Engineer: What is the target?

Analyst: A GspH/FimT family pseudopilin from Photobacterium kishitanii, possibly one domain of it. The site is a helical face running from G6 to R18, along with strand residues Y60 and R121 and a loop from M86 to G88.

Engineer: The target sequence is: MAALKGLFIATKSEAVMRNKEVYLHTVGLTDTATFTDDWCVIATTEPTANSCTTNNNTLYIVDGHSFTGLNIKRHQDYSTIKIDSMNGHPKFNAGEGVIDWLTFEKESGKAVTMQMHMFGRLYR

The starting design, a 68-residue minibinder, is: SKEAKKIVKKLVKVAEKEGKKEARKLAKKFMSKKKGKKLHKALLKRYRKNPSPAYAAVLQVLLELGYD

Here is the predicted structure of the unmutated complex.
Amino acid sequence: MAALKGLFIATKSEAVMRNKEVYLHTVGLTDTATFTDDWCVIATTEPTANSCTTNNNTLYIVDGHSFTGLNIKRHQDYSTIKIDSMNGHPKFNAGEGVIDWLTFEKESGKAVTMQMHMFGRLYR
Amino acid sequence: SKEAKKIVKKLVKVAEKEGKKEARKLAKKFMSKKKGKKLHKALLKRYRKNPSPAYAAVLQVLLELGYD
């Protein structure tokens, strides 16, 4: 969890310092909870990302292999989140101020949801 | 710059030992438009080389305070 929080904060800093929007992607996740560690969260300068392979446009990556033994789902509408250059705020659909970005479920049935707020905080 | 690196080290140390609120108080002393931007850049360079929760915490402080 700390690695994802750090990636999110650093990605906001990149958008601000570059004075240009950047993008936060999930790859290998869907809106259905799936037992997988073959995924990533990758921050890039490009609006699309289809792979966890890094290139010259990659800013940061967190590998799903650090999260083994979990069922994981992503918010259905946010495989990619644009990060605004002004304040480093994520851009959500109209009327949304918070999203349930990622949900992690243990075998015990306990779940932790990482909420992303439009003012740039990530909560669990 | 040498001065920015020094201030970054102090901010990170305060955040680790005394918490985010005390780091914010100290950071406010340096958050003019030019100084704040230099601090943010220097801290982000350190994060890029060696990501850590402490660097991230101070990055978040700088983002919240802003500088103009």
């Amino acid at each position: 969890m700390a690695a994802l929080k750090g990636l999110f904060i650093a990605t906001k800093s990149e958008a601000v310092m570059r004075n240009k929007e950047v993008y936060l992607h999930t790859v290998g996740l869907t809106d259905t909870a799936t037992f997988t560690d073959d995924w990533c969260v990758i921050a890039t300068t490009e609006p699309t990302a289809n792979s966890c392979t890094t290139n010259n446009n990659t800013l940061y990556i967190v590998d799903g292999h650090s999260f083994t033994g979990l069922n994981i789902k992503r918010h259905q509408d946010y495989s990619t989140i644009k990060i605004d250059s002004m304040n480093g705020h994520p851009k959500f659909n109209a009327g949304e101020g918070v999203i349930d970005w990622l949900t992690f479920e243990k075998e015990s049935g306990k779940a932790v949801t990482m909420q992303m707020h439009m003012f740039g905080r990530l909560y669990r | 710059s040498k001065e920015a690196k020094k201030i970054v080290k102090k901010l990170v140390k305060v955040a680790e030992k005394e918490g985010k609120k005390e780091a914010r108080k100290l950071a406010k002393k340096f958050m003019s438009k030019k100084k704040g931007k230099k601090l943010h850049k220097a801290l982000l360079k350190r994060y890029r080389k060696n990501p850590s929760p402490a660097y991230a915490a101070v990055l978040q402080v700088l983002l919240e305070l802003g500088y103009d």

How does it sit?

Analyst: Binder helices 3 and 4 lie against the target's helical face. Each mutation's effect is inferred from modelling, so structures and outcomes alike are computed, not measured.

Engineer: What does A4→D do in the binder?

Analyst: It ranks about level with the start and is not kept. Neither side chain at this helix 1 position steadily touches the target, although binder Y67 picks up target M17.

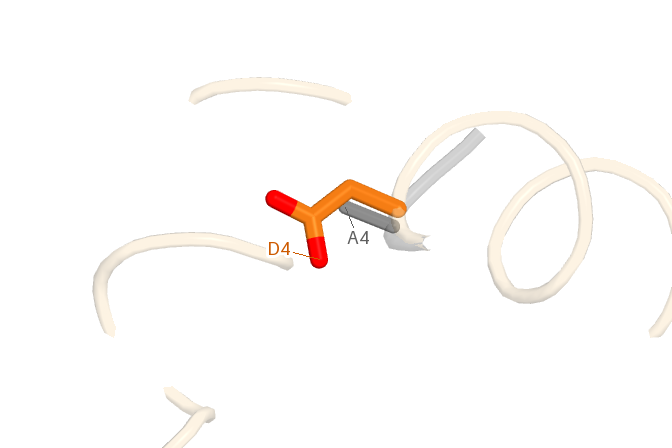
A4→D, with the old side chain gray and the new one orange; target residues, blue in close-ups, are too distant to appear. Here and below, any dashes link polar atoms that lie close in one sampled model; the text follows the consensus of the predictions, so the two can differ.

Engineer: And L44→Y with E64→D?

Analyst: The pair is strongly disfavored by the calculation, which finds no reliable docking. L44, on helix 3, originally rests against target S13, E14 and M17, while E64, on helix 4, forms a salt bridge with target R121. Tyrosine may be too bulky, or aspartate too short.

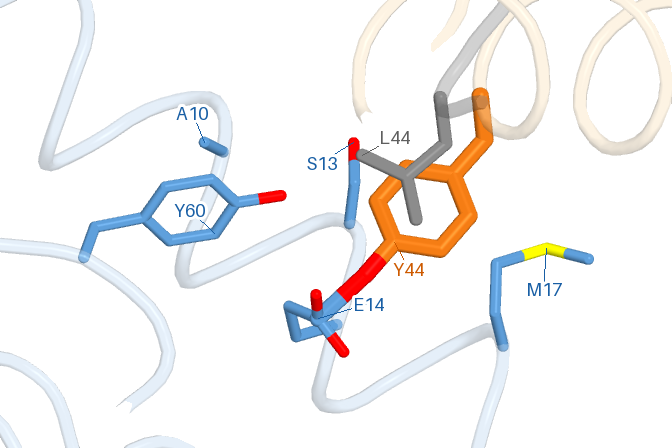
L44→Y with target A10, S13, E14, M17 and Y60.

Engineer: What about L63→F on helix 4?

Analyst: It ranks lower than the start. Leucine touches target K12, phenylalanine adds S13 and V16, and binder Y47 gains a hydrogen bond to the target's L7 backbone. These added contacts don't explain the drop.

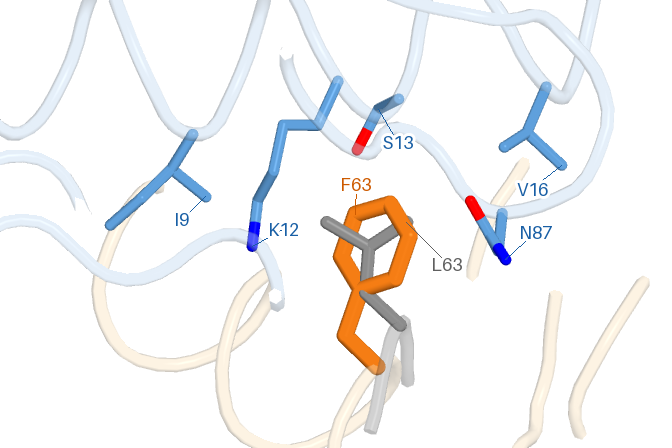
L63→F with target I9, K12, S13 and V16.

Engineer: K37→R together with Y47→R?

Analyst: That is a much poorer predicted binder, with no dependable placement. Both sit on helix 3: K37 leans on target M17, and Y47 covers target G6, A10 and Y60 while hydrogen-bonding to the G6 backbone. Trading that ring for a flexible charge seems the harsher change, but the two aren't separated.

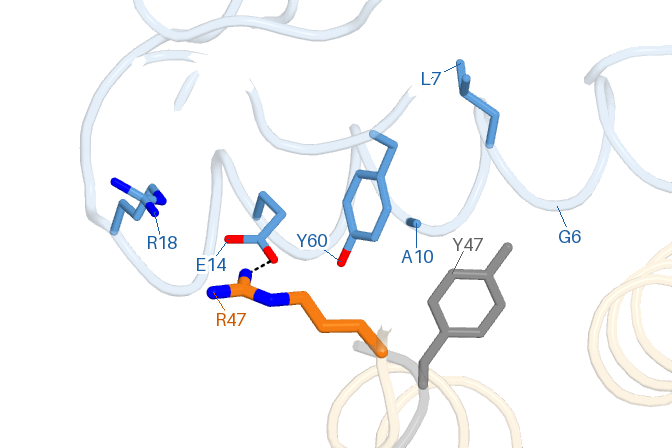
Y47→R with target G6, L7, A10 and Y60.

Engineer: How do H40→R and Q60→E fare?

Analyst: They rank far lower, and the docking becomes uncertain. H40, on helix 3, hydrogen-bonds to target S13 and lies against M17. Q60, on helix 4, touches target I9 and hydrogen-bonds to K12. Arginine may not reproduce histidine's compact geometry, though glutamate could also be responsible.

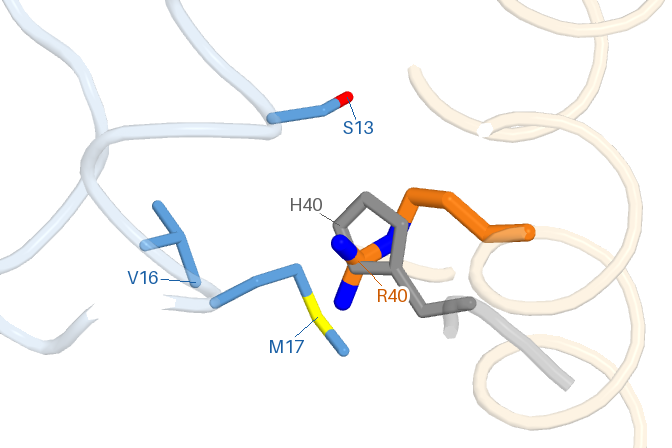
H40→R with target S13, V16 and M17.

Engineer: What happens with Y47→F?

Analyst: It is computed to be unfavorable. The ring still covers target G6, A10 and Y60, and binder L44 gains target A10, but the hydrogen bond to the G6 backbone disappears. That suggests the tyrosine hydroxyl matters.

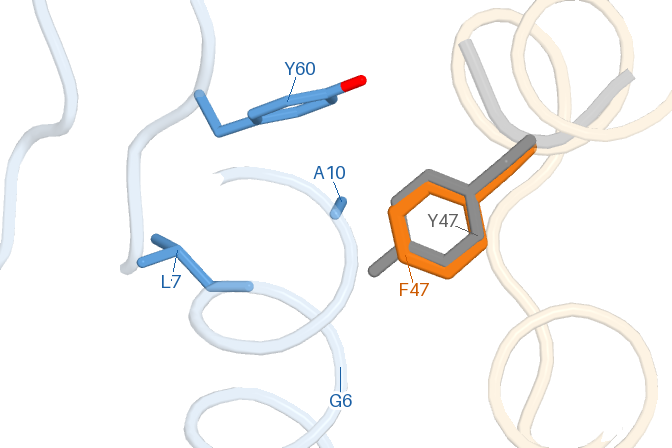
Y47→F with target G6, L7, A10 and Y60.

Engineer: L44→A plus A56→V?

Analyst: The calculation heavily disfavors this variant and cannot place it confidently. Alanine would shorten L44's reach toward target S13, E14 and M17. A56, on helix 4, only grazes target G6 and I9, and branched valine may fit badly there.

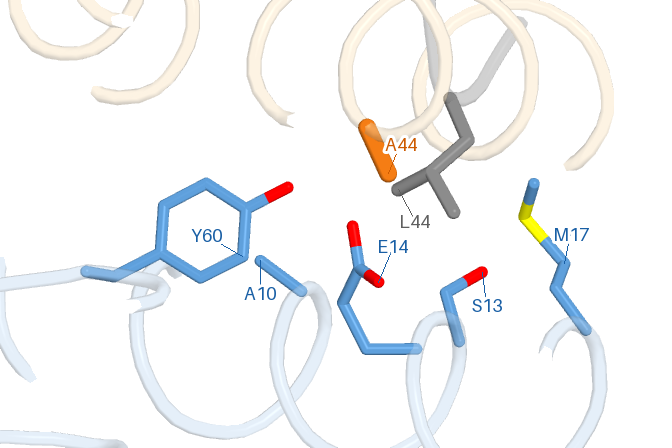
L44→A with target A10, S13, E14 and M17.

Engineer: And L44→V with A56→W?

Analyst: This also ranks far below the start, without a settled binding mode. Valine is shorter than leucine and less suited to a helix, while tryptophan could crowd target G6 and I9. Either might be the cause.

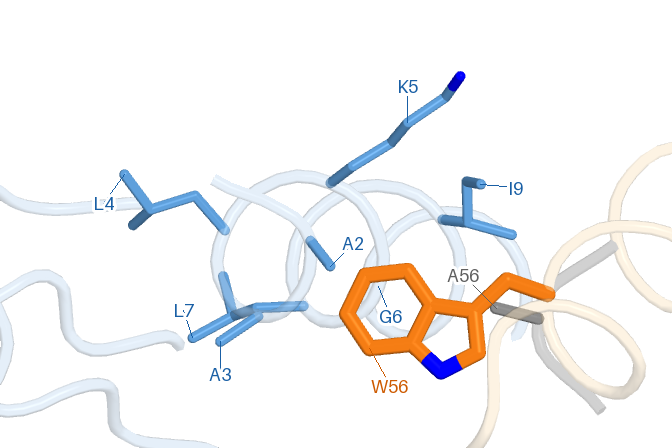
A56→W, overlaid on the earlier design's pose, with target K5, G6, L7 and I9.

Engineer: What about K5→E and L26→I?

Analyst: The pair is favored by the calculation and becomes the current lead. These positions, on binder helices 1 and 2, make no lasting target contact before or after. An effect on the binder's own fold or charge is possible, but neither mutation can take individual credit.

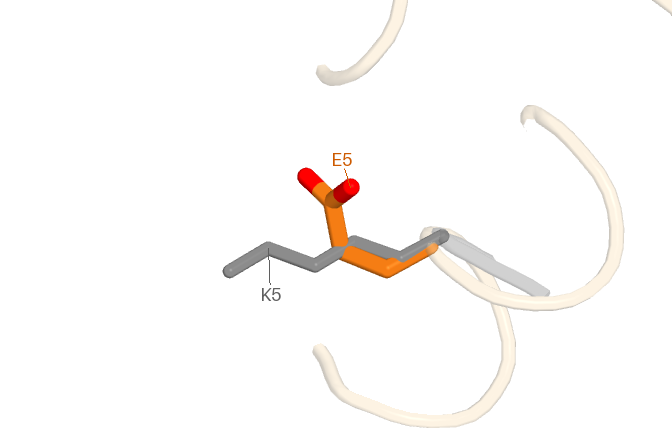
K5→E, with no target residue near enough to draw.

Engineer: Next, P51→Q?

Analyst: It ranks higher and joins the current lead. Proline in this binder loop has no steady target contact, whereas glutamine just brushes target Y60. So light a touch explains little; freeing the backbone from proline's ring may also help.

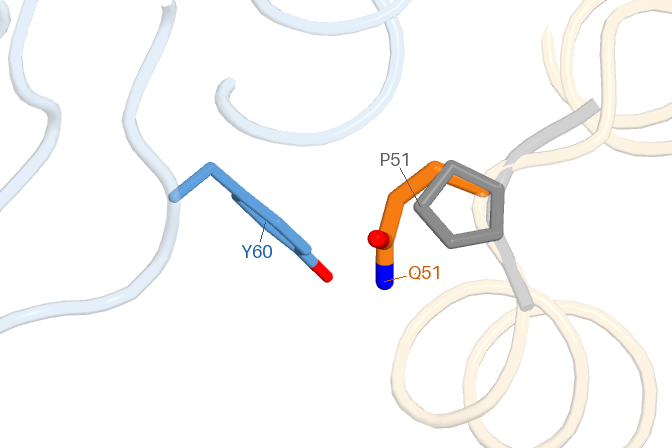
P51→Q with target Y60.

Engineer: How does Q60→W compare?

Analyst: It is a poorer predicted binder than the current lead. Glutamine here touches target I9, and tryptophan adds target K5. Binder K37 and D68 also gain target M17 and V16, respectively. The contacts leave the decline unexplained, though a large ring may suit this spot less than a polar chain.

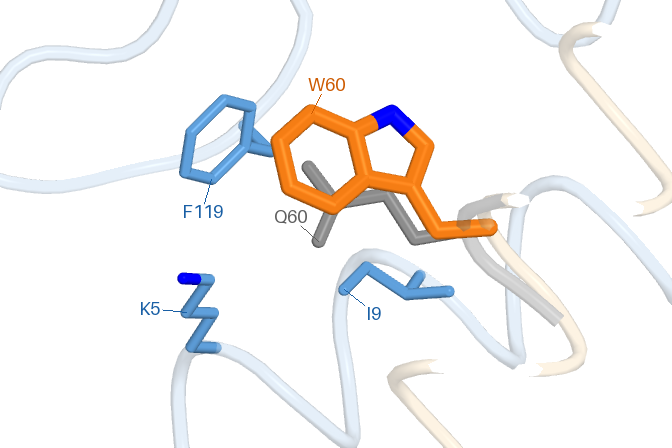
Q60→W with target K5, I9 and F119.

Engineer: And A56→L?

Analyst: That is computed to be unfavorable. Leucine presses on target G6 and I9, which alanine only skims, and binder Q51 and D68 gain contacts. However, Y47 loses its hydrogen bond to target G6, and L59 leaves target A10. The extra bulk probably displaces useful neighbors.

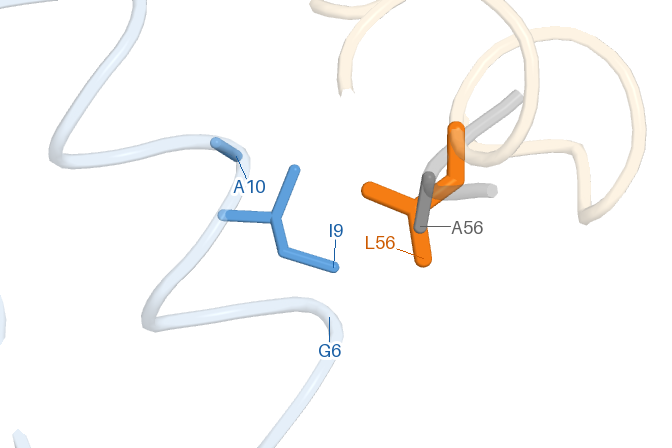
A56→L with target G6, I9 and A10.

Engineer: What does L44→E do?

Analyst: It ranks far lower, and no convincing complex emerges. This single mutation isolates position 44. Glutamate would put a negative charge beside target E14 and remove leucine's nonpolar contact with M17, both plausible costs.

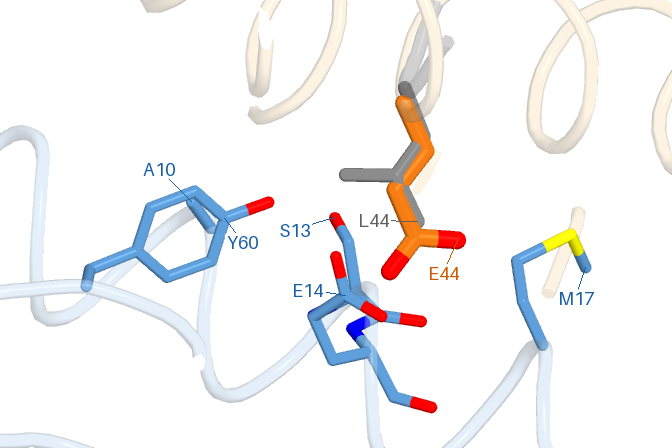
L44→E, overlaid on the earlier design's pose, with target S13, E14 and M17.

Engineer: L44→R with L59→Y?

Analyst: This is a much poorer predicted binder, again without reliable docking. Arginine could in principle pair with target E14, but it gives up leucine's compact nonpolar shape. Tyrosine may be too large where L59, on helix 4, meets target A10. Their effects can't be separated.

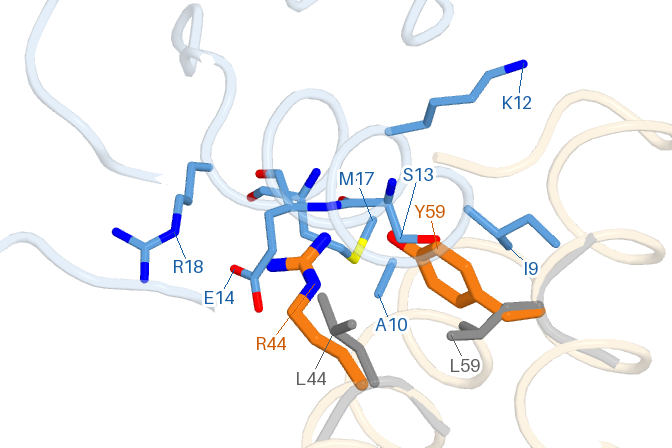
L44→R and L59→Y, overlaid on the earlier design's pose, with target A10, S13, E14 and M17.

Engineer: What about L63→Y?

Analyst: It is strongly disfavored by the calculation. The binder shifts, and position 63 trades target K12 for I9 and R121, hydrogen-bonding to R121 and the G120 backbone. Despite new contacts elsewhere, H40 stops resting on target S13 and M17, and L44 leaves target E14. Satisfying the hydroxyl may pull helix 3 out of place.

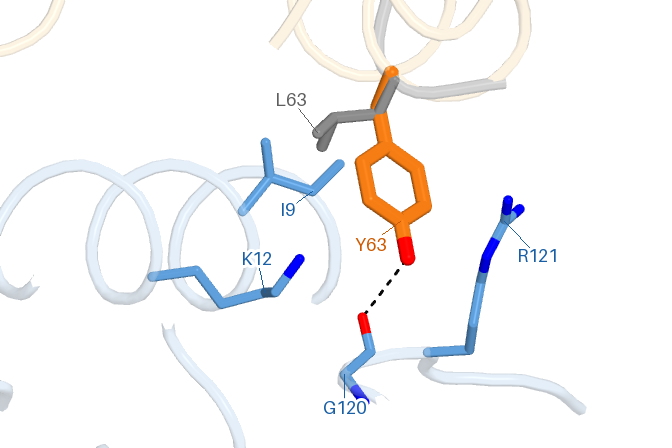
L63→Y, with the old binder overlaid on the new pose, near target I9, K12, G120 and R121.

Engineer: And K21→S with L63→F?

Analyst: This variant is a better predicted binder and becomes the current lead. Position 21, on helix 2, has no steady target contact either way. Phenylalanine extends leucine's contact with target K12 to I9, S13 and V16, while binder K41, L59 and Y67 gain target M17, I9 and V16, respectively. Since L63→F alone ranks lower in the starting design, any benefit from it seems to depend on K21→S or the earlier mutations.

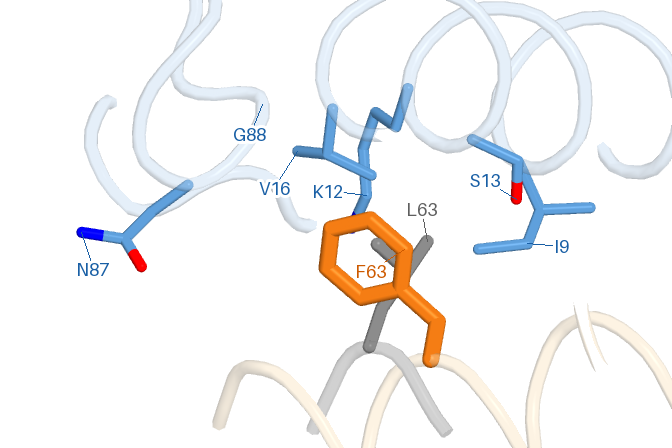
L63→F with target I9, K12, S13 and V16.

Engineer: What about L59→F with F63→L?

Analyst: The swap ranks far lower and has no trustworthy placement. It removes the ring spanning target I9, K12, S13 and V16, and adds one where leucine meets I9 and A10. Earlier leads tolerate L63, so crowding at 59 is a reasonable but unproven suspect.

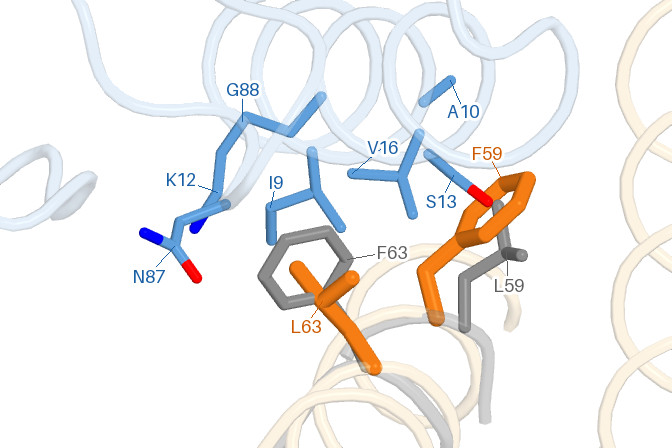
F63→L and L59→F with target I9, A10, K12, S13 and V16.

Engineer: And Y47→F in the current lead?

Analyst: It is computed to be highly unfavorable. The ring keeps target A10 and Y60 and adds G6, and binder Q51 settles against Y60. But the hydrogen bond to the G6 backbone goes, and F63 loses target I9. The hydroxyl appears valuable in both backgrounds.

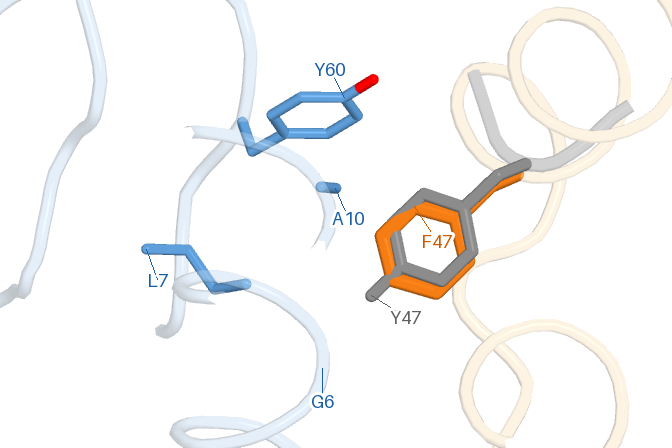
Y47→F with target G6, L7, A10 and Y60.

Engineer: Which design is best overall?

Analyst: The one carrying K5→E, K21→S, L26→I, P51→Q and L63→F. It ranks far above the start, with a confidently predicted interface.

Its sequence is: SKEAEKIVKKLVKVAEKEGKSEARKIAKKFMSKKKGKKLHKALLKRYRKNQSPAYAAVLQVLFELGYD

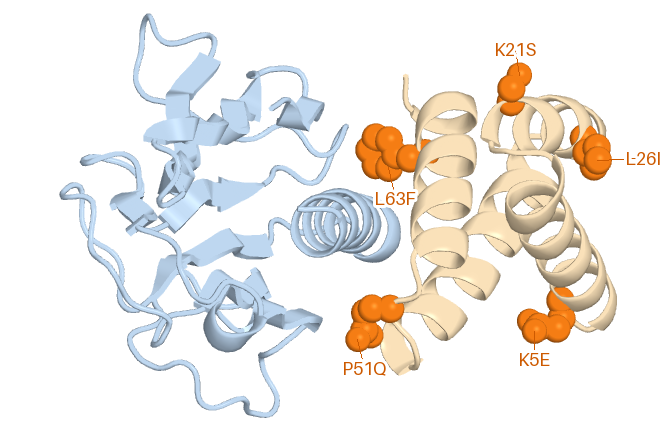
The final complex, with the target pale blue, the binder pale orange and side chains that differ from the start as orange spheres.

Engineer: So what does this target want from a binder?

Analyst: On helix 3, the predictions favor leucine at 44 against target S13, E14 and M17, and tyrosine at 47 for both its ring and its hydrogen bond to the target's G6 backbone. The best design also keeps H40 hydrogen-bonded to target S13, K41 against M17 and R48 paired with E14, though none is varied alone.

On helix 4, they favor small alanine at 56, leucine at 59 and glutamine at 60 around target I9. In the final background, phenylalanine at 63 spans target I9 to V16, with Y67 covering V16 and M17.

They disfavor glutamate at 44, phenylalanine at 47, leucine at 56, tryptophan at 60 and tyrosine at 63. Every paired mutation that alters 44 or puts a ring at 59 also ranks far lower. Added contacts alone don't ensure a better prediction, and positions away from the interface are worth varying too.